The site on this DUF3870 domain-containing protein poses a problem of mixed chemistry. Its strands expose aliphatic and aromatic side chains among polar ones, with charged residues nearby, so a nanobody must cover the nonpolar surface without stranding polar groups away from water. The structures and binding effects described here are inferred by computation, not observed in experiments.

Target sequence: MKTDDTILVTGFAQGPKGTTVYETYKTIGVVLVINTKTGVIEDAQFTVLTDLMDTYISSLVRGYDTKDGIAPLLEKVKKHCLVPSQGAVVQAIRSAWDRYQESRIKV

Starting nanobody: EVQLVESGGGLVQPGRSLTLSCAASGFTHSNILMGWYRQAPGKQRELVAAILNKLIHYADSVKGRFTISRDNAKNSIYLQMNSLRPEDTALYYCAAEDLRTPEEYWGQGTQVTVSS

Co-folded model of the target and the binder:
């Protein structure tokens, strides 16, 4: 019997006060689908304000090989995602990554 | 108060189809990750399918056989289950995660039994 190769995790961070994200949503959320055999993030979606932002940020994240941890991905996001909510986006990804790491240890 | 109400479960023969429905109420925004989980006796609860906006994810065991969809006007999600197998026998739960709070919500479950 074939076991599932992927896991879905969510992460969250509070948007910076005084930004449209904070005034509209309070938080930024992310959904990551991670292949547990390869360590690759296969899909992502963010609860950011526009479809263009979600599509672009998700494109930076999709396909990332987590074998070197999450830090290189976070640096990539910081470099290419130059928006006031950048910090929250980065923290949401880290939050999801921490939850993924917890699920691997406990199982 | 948020409520999730499942329906559509039942007893069917292998190879047949069922559609599960989950009606959601009490949400005040659209950033809700919704999905279906299932738990067979003696096994851990597992994700079957999830949907948030453009993201749709399926467990490998159901890809190509199950389809999740959402009707935002009715605030409902559906699981079309085709080519059912005895291994799909489980209690199926509708679940939601509010991506703003965050809080998890679960339905009571609907039983799907696939047997000759």
């Amino acid at each position: 019997m074939k076991t599932d190769d992927t896991i879905l995790v969510t992460g969250f961070a509070q948007g910076p006060k005084g930004t449209t994200v904070y005034e509209t949503y309070k938080t930024i959320g992310v959904v990551l689908v991670i292949n547990t055999k390869t360590g690759v993030i296969e899909d992502a979606q963010f609860t950011v304000l526009t479809d263009l932002m979600d599509t672009y940020i998700s494109s930076l994240v999709r396909g990332y090989d987590t074998k070197d941890g999450i830090a290189p991905l976070l640096e990539k996001v910081k470099k290419h995602c130059l928006v006031p909510s950048q910090g929250a986006v980065v923290q949401a990804i880290r939050s999801a990554w921490d939850r993924y790491q917890e699920s691997r240890i406990k199982v | 108060e948020v409520q999730l109400v499942e329906s559509g479960g039942g007893l069917v023969q292998p190879g047949r189809s069922l559609t599960l429905s989950c009606a959601a109420s009490g949400f005040t925004h659209s950033n809700i990750l919704m999905g279906w989980y299932r738990q067979a006796p003696g096994k851990q609860r597992e994700l079957v399918a999830a949907i948030l906006n453009k993201l749709i994810h399926y467990a490998d065991s159901v890809k190509g056989r199950f389809t999740i969809s959402r009707d935002n006007a009715k605030n409902s999600i559906y699981l079309q289950m085709n080519s059912l197998r005895p291994e799909d026998t489980a209690l199926y739960y509708c679940a939601a995660e509010d991506l703003r709070t965050p809080e998890e919500y679960w339905g009571q479950g609907t039983q799907v039994t696939v047997s000759s």

Numbering runs sequentially along each chain and follows no antibody scheme.

## Lys54 to Arg

The Lys54 to Arg variant is predicted to gain affinity over the starting design. In CDR2, lysine hydrogen-bonds to target Thr55; arginine keeps that bond, adds a salt bridge to target Asp54 and bonds through its backbone to target Gln45. The reach of the guanidinium group may help here, and the mutation is carried forward.

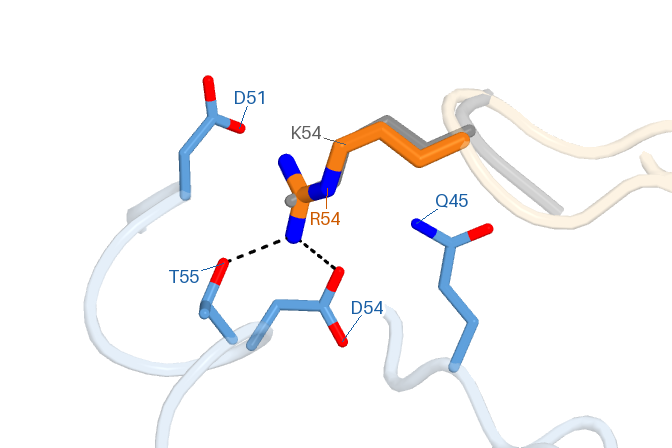
Lys54 to Arg, with the old side chain gray, the new one orange, and target Gln45, Asp54 and Thr55 blue. Here and below, any dashes link polar atoms that lie close in one sampled model; the text follows the consensus of the predictions, so the two can differ.

## Glu97 to Leu

Given Glu97 to Leu, predicted binding stays about level. This CDR3 residue gives up its hydrogen bond to target Thr10 and its contact with target Phe12, but still rests against the threonine. The carboxylate seems dispensable, though Glu97 is retained.

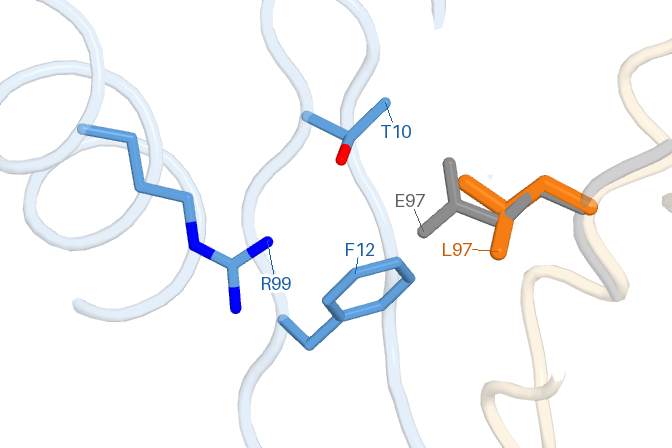
Glu97 to Leu beside target Thr10, Phe12 and Arg99.

## Leu55 to Lys

With Leu55 to Lys in place, the binder is expected to fall far below the best design so far. The CDR2 leucine lies against target Val31, Asp43, Ala44 and Gln45, its backbone bonded to the last. The variant cannot be placed reliably, so a penalty for burying charge is only an inference.

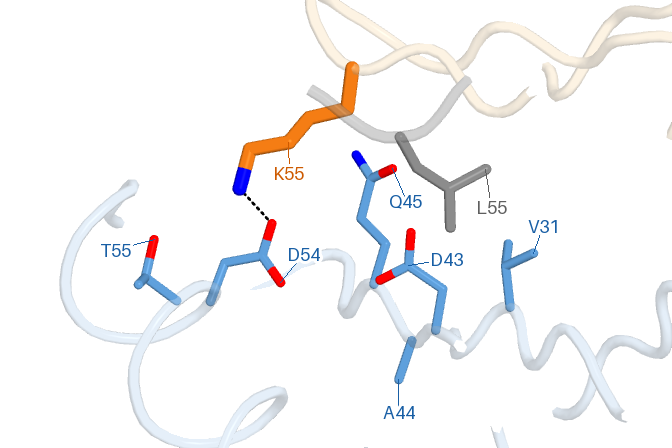
Leu55 to Lys with target Val31, Asp43, Ala44 and Gln45.

## Arg54 to Gly

Introducing Arg54 to Gly brings a decline in computed binding. Glycine only grazes target Gln45, losing the backbone bond there and the interactions with target Asp54 and Thr55. A more flexible loop may add to the cost.

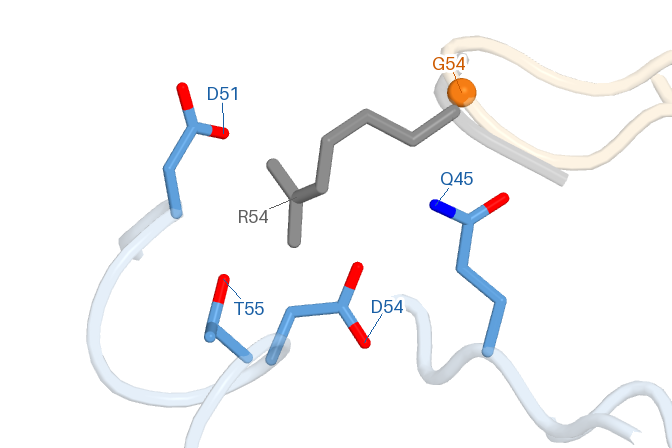
Arg54 to Gly near target Gln45, Asp54 and Thr55.

## Asn31 to Phe

The Asn31 to Phe variant is predicted to roughly keep the affinity of the best design so far. Either CDR1 side chain leans on target Thr47, and the ring finds no further partner. Asn31 stays.

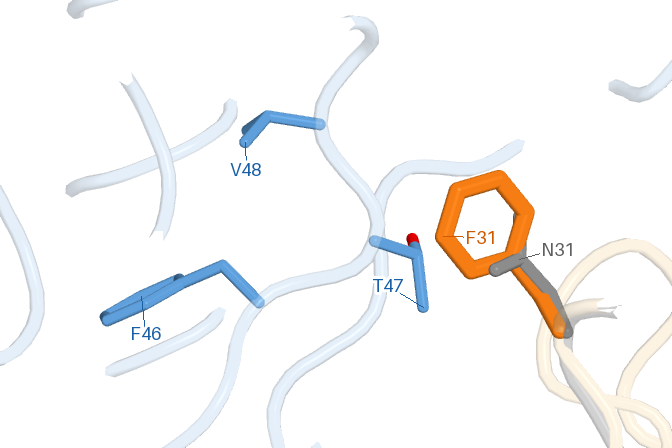
Asn31 to Phe beside target Phe46, Thr47 and Val48.

## Leu55 to Phe

Modelled binding drops with Leu55 to Phe. The ring still meets target Val31, Asp43 and Gln45 but leaves Ala44, and binder Arg54 loses its backbone bond to target Gln45. Hydrophobicity alone appears insufficient, and leucine is kept.

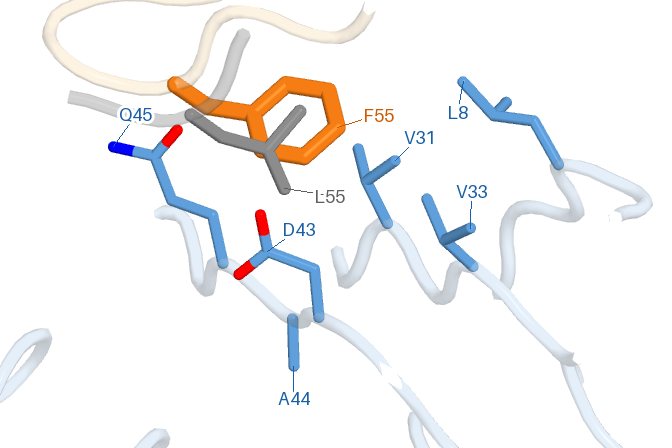
Leu55 to Phe among target Val31, Asp43, Ala44 and Gln45.

## Leu99 to Met

With Leu99 to Met, the binder is predicted to outperform the best design so far. Methionine preserves this CDR3 position's contacts with target Phe12, Thr47 and Thr27, and also reaches Thr10, Gly29 and Val30. Its flexible, unbranched chain probably follows the strands more closely. Elsewhere, binder Arg54 gains a salt bridge to target Asp43. Met99 is carried forward.

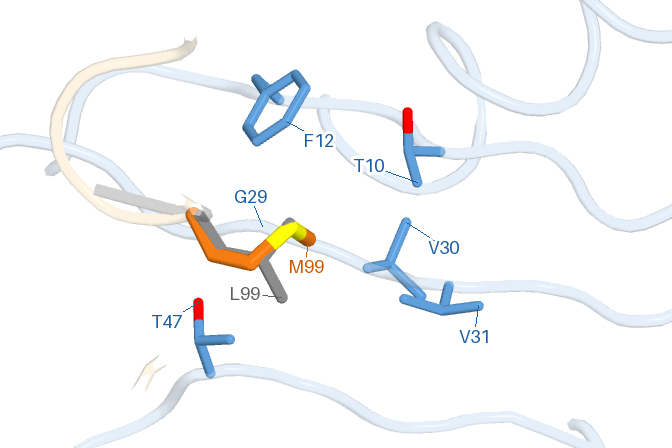
Leu99 to Met with target Thr10, Phe12, Gly29, Val30 and Thr47.

## Leu55 to Phe alongside Met99

Introducing Leu55 to Phe on this background produces a large decline in predicted binding. The ring extends to target Leu8 and Val33, but the contact with target Ala44 and the backbone bond to target Gln45 disappear. Binder Arg54 also lets go of target Asp43 and Ala44, suggesting that the extra bulk unseats the loop.

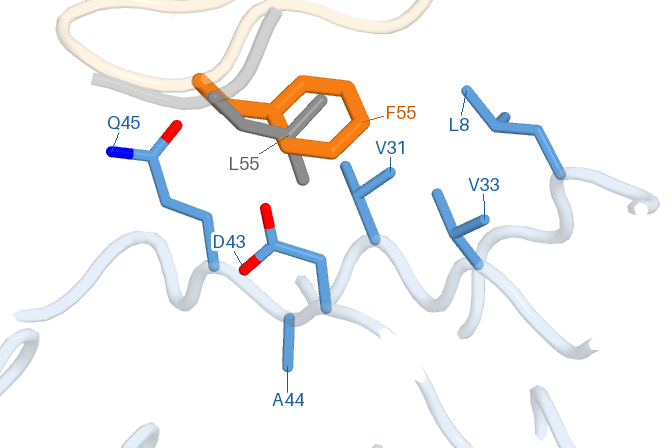
Leu55 to Phe among target Leu8, Val33, Ala44 and Gln45.

## Pro102 to Ala

The Pro102 to Ala variant is expected to hold about the same affinity. Alanine touches target Phe12 as proline does, so the proline ring seems unnecessary in this part of CDR3. The mutation is not adopted.

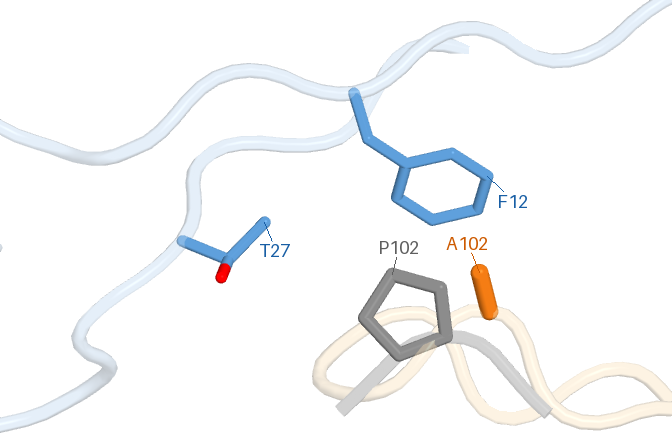
Pro102 to Ala near target Phe12 and Thr27.

## Leu52 to Thr

Given Leu52 to Thr, computed binding drops sharply. Packing against target Gln45 gives way to a hydrogen bond, while binder Leu33 and Leu47 part from target Val31 and Leu8, respectively. This CDR2 leucine may support neighbouring nonpolar contacts in a way the smaller, polar threonine cannot.

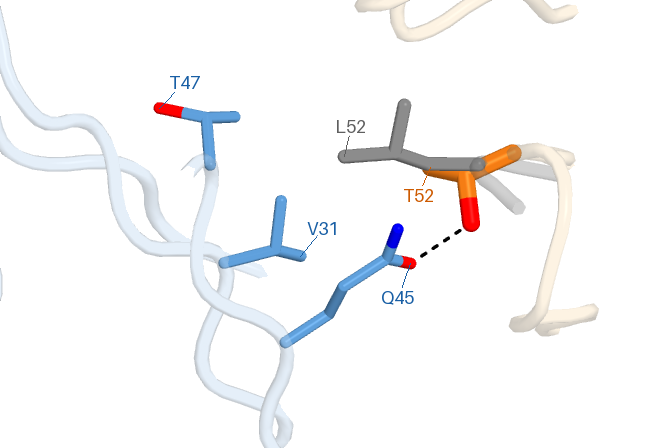
Leu52 to Thr beside target Val31, Gln45 and Thr47.

## Arg100 to Ala

With Arg100 to Ala in place, the binder roughly matches the best design so far in predicted affinity. Contact with target Tyr25 and the backbone bond to target Thr27 both survive, implying that neither needs a long, charged side chain. The mutation is set aside.

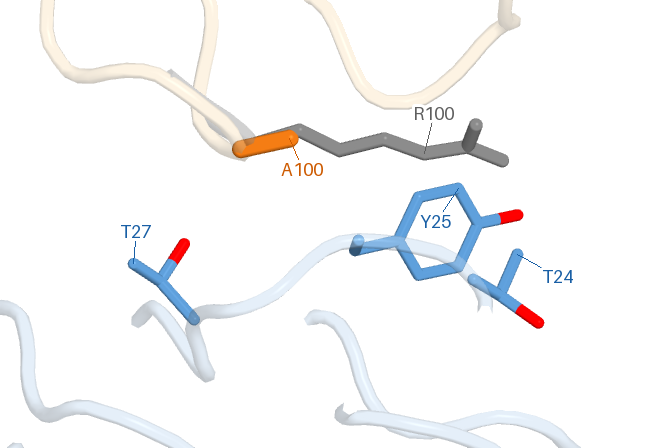
Arg100 to Ala with target Thr24, Tyr25 and Thr27.

## Asn53 to Lys and Arg100 to Leu

Introducing Asn53 to Lys with Arg100 to Leu yields an improvement in predicted binding. Like the residues they replace, Lys53 rests on target Gln45, and Leu100 meets target Tyr25 with its backbone bonded to target Thr27. These unchanged contacts do not explain the gain, and neither mutation can be credited alone. Both are carried forward.

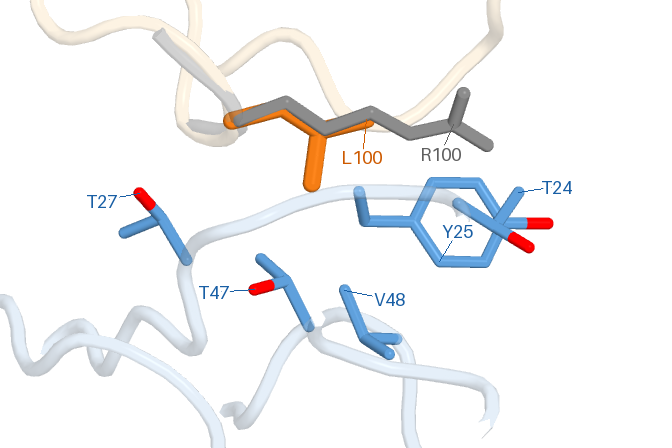
Arg100 to Leu near target Tyr25, Thr27 and Thr47.

## Asp98 to Asn

The Asp98 to Asn variant is predicted to keep much the same affinity. Both residues merely brush target Phe12, so the charge probably matters little to the interface. Asp98 remains.

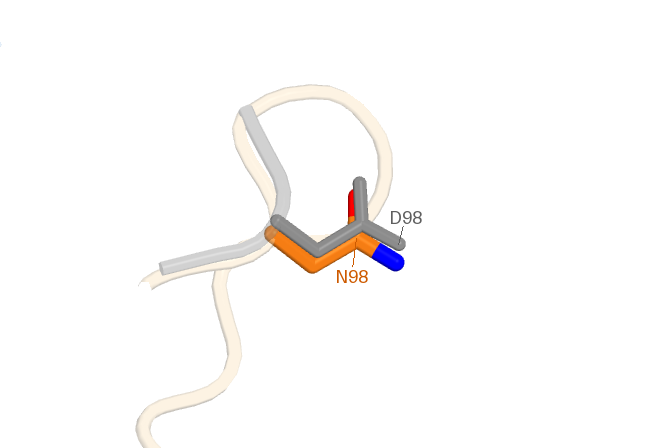
Asp98 to Asn, with no target residue close enough to draw.

## Leu55 to Asp and Pro102 to Thr

Modelled binding falls steeply given Leu55 to Asp and Pro102 to Thr, and no dependable arrangement of the complex emerges. A carboxylate near target Val31 and Asp43 could suffer both desolvation and repulsion, although a contribution from binder Thr102 cannot be excluded.

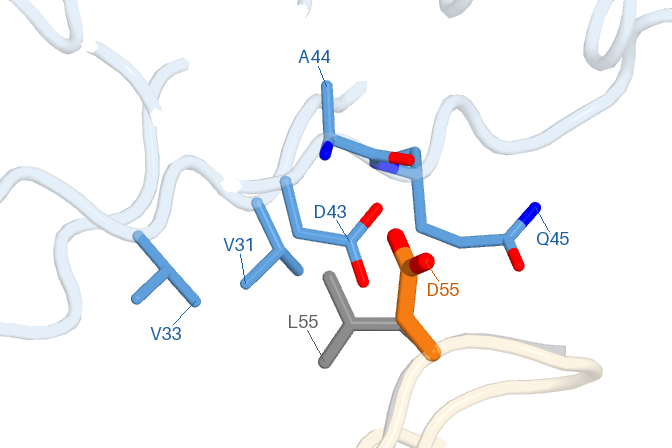
Leu55 to Asp, overlaid on the earlier design's pose, with target Val31, Asp43 and Gln45.

## Glu97 to Asn and Met99 to Trp

With Glu97 to Asn and Met99 to Trp, the binder is expected to underperform the best design so far by a wide margin. Asn97 scarcely reaches target Thr10, and Trp99 exchanges target Phe12 for Val31. Binder Leu100 also loses its backbone bond to target Thr27. The indole may crowd CDR3, but the two mutations' effects cannot be separated.

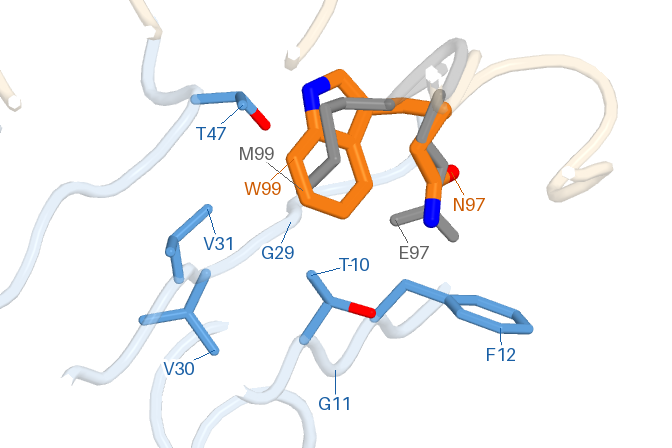
Glu97 to Asn and Met99 to Trp with target Thr10, Phe12 and Val31.

## Leu55 to Arg

Introducing Leu55 to Arg gives a large decline in computed binding. Arginine forms salt bridges with target Asp43 and Asp54, but leaves target Val31 and approaches the like charge of target Arg62. The binder shifts, and its Arg54 loses target Asp43 and Ala44. The new ion pairs apparently fail to repay the lost fit.

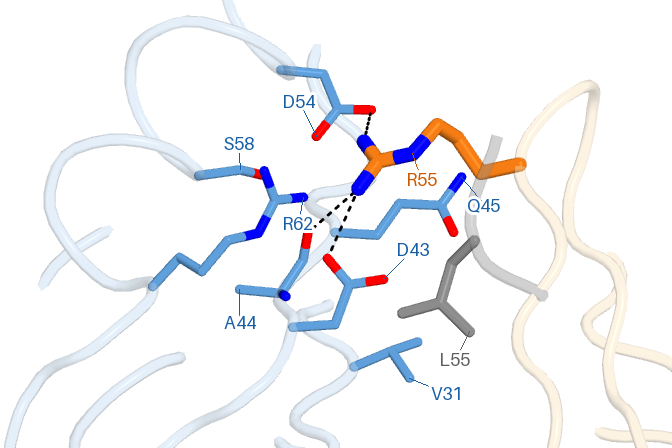
Leu55 to Arg among target Val31, Asp43, Asp54 and Arg62.

## Arg54 to Lys

The Arg54 to Lys variant is predicted to retain roughly the affinity of the best design so far. Lysine keeps the backbone bond to target Gln45 but forfeits salt bridges to target Asp43 and Asp54 and hydrogen bonds to target Ala44 and Ser58. Less repulsion from target Arg62 may compensate. Arginine stays, although its earlier advantage seems to depend on context.

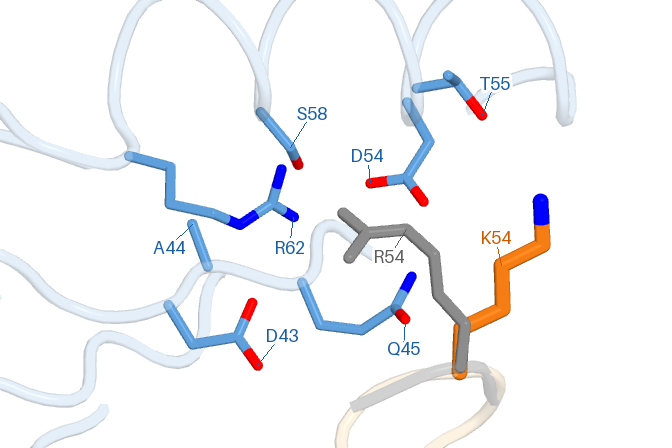
Arg54 to Lys near target Asp43, Gln45, Asp54 and Arg62.

## Leu33 to Ile and Leu55 to Phe

Given Leu33 to Ile and Leu55 to Phe, predicted binding drops greatly. Both leucines contact target Val31, whereas the placement of their replacements is uncertain. The result agrees with the other Phe55 variants and leaves the effect of Ile33 unresolved.

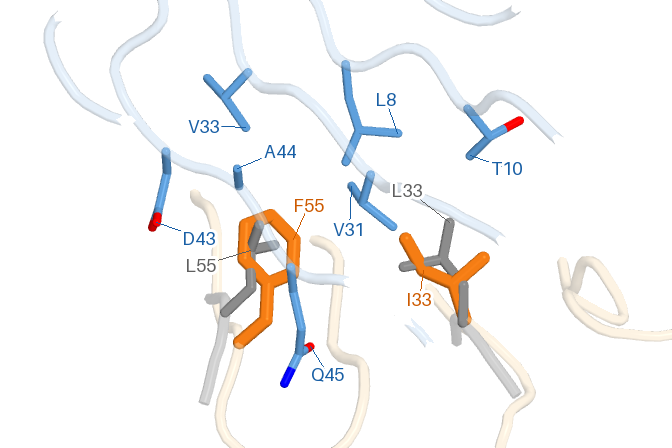
Leu33 to Ile and Leu55 to Phe with target Leu8, Val31 and Gln45.

## Leu33 to Val and Ala50 to Leu

With Leu33 to Val and Ala50 to Leu, the binder is predicted to fall far short of the best design so far. The modelled complex is too uncertain to interpret. Valine might lose reach to target Val31, or leucine might crowd the spot where alanine just skims target Leu8.

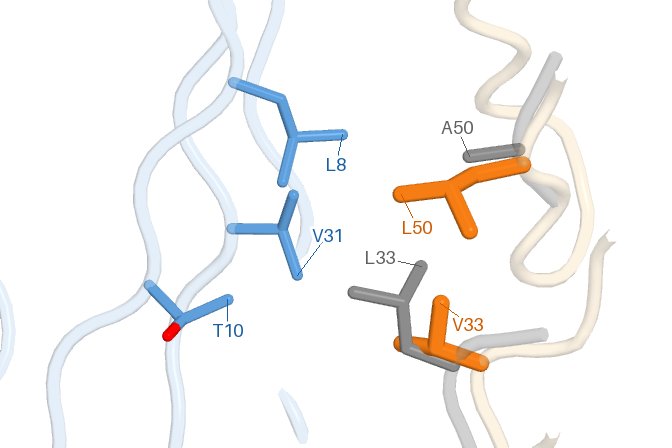
Leu33 to Val and Ala50 to Leu near target Leu8, Thr10 and Val31.

## What the predictions favor

The best design overall carries Asn53 to Lys, Lys54 to Arg, Leu99 to Met and Arg100 to Leu. Its interface is confidently modelled, and its predicted binding is far better than that of the start.

Final sequence: EVQLVESGGGLVQPGRSLTLSCAASGFTHSNILMGWYRQAPGKQRELVAAILKRLIHYADSVKGRFTISRDNAKNSIYLQMNSLRPEDTALYYCAAEDMLTPEEYWGQGTQVTVSS

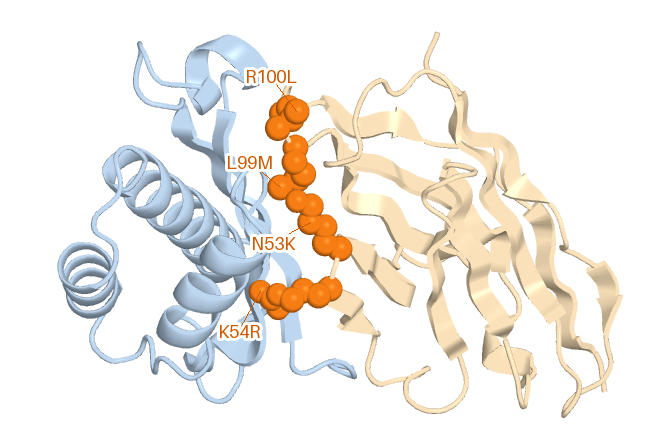
The final complex, with the target pale blue, the binder pale orange and the side chains that differ from the start as orange spheres.

In CDR2, the predictions favor leucine at binder position 55, against target Val31 and Asp43 to Gln45, and at 52, against target Gln45. Position 54 suits a long, basic residue, with arginine matching or exceeding lysine. In CDR3, they favor flexible methionine at 99, across target Thr10, Phe12 and Gly29. Binder Lys53 and Leu100 are supported only as a pair, while positions 31, 97, 98, 100 and 102 tolerate the single mutations tried.

The predictions disfavor charge or an aromatic ring at binder position 55, threonine at 52 and glycine at 54. Tryptophan at 99, leucine at 50 and β-branched residues at 33 are suspect, though tested only in combination. Overall, the target appears to reward closely fitting nonpolar side chains that preserve the binder's backbone hydrogen bonds to its strands.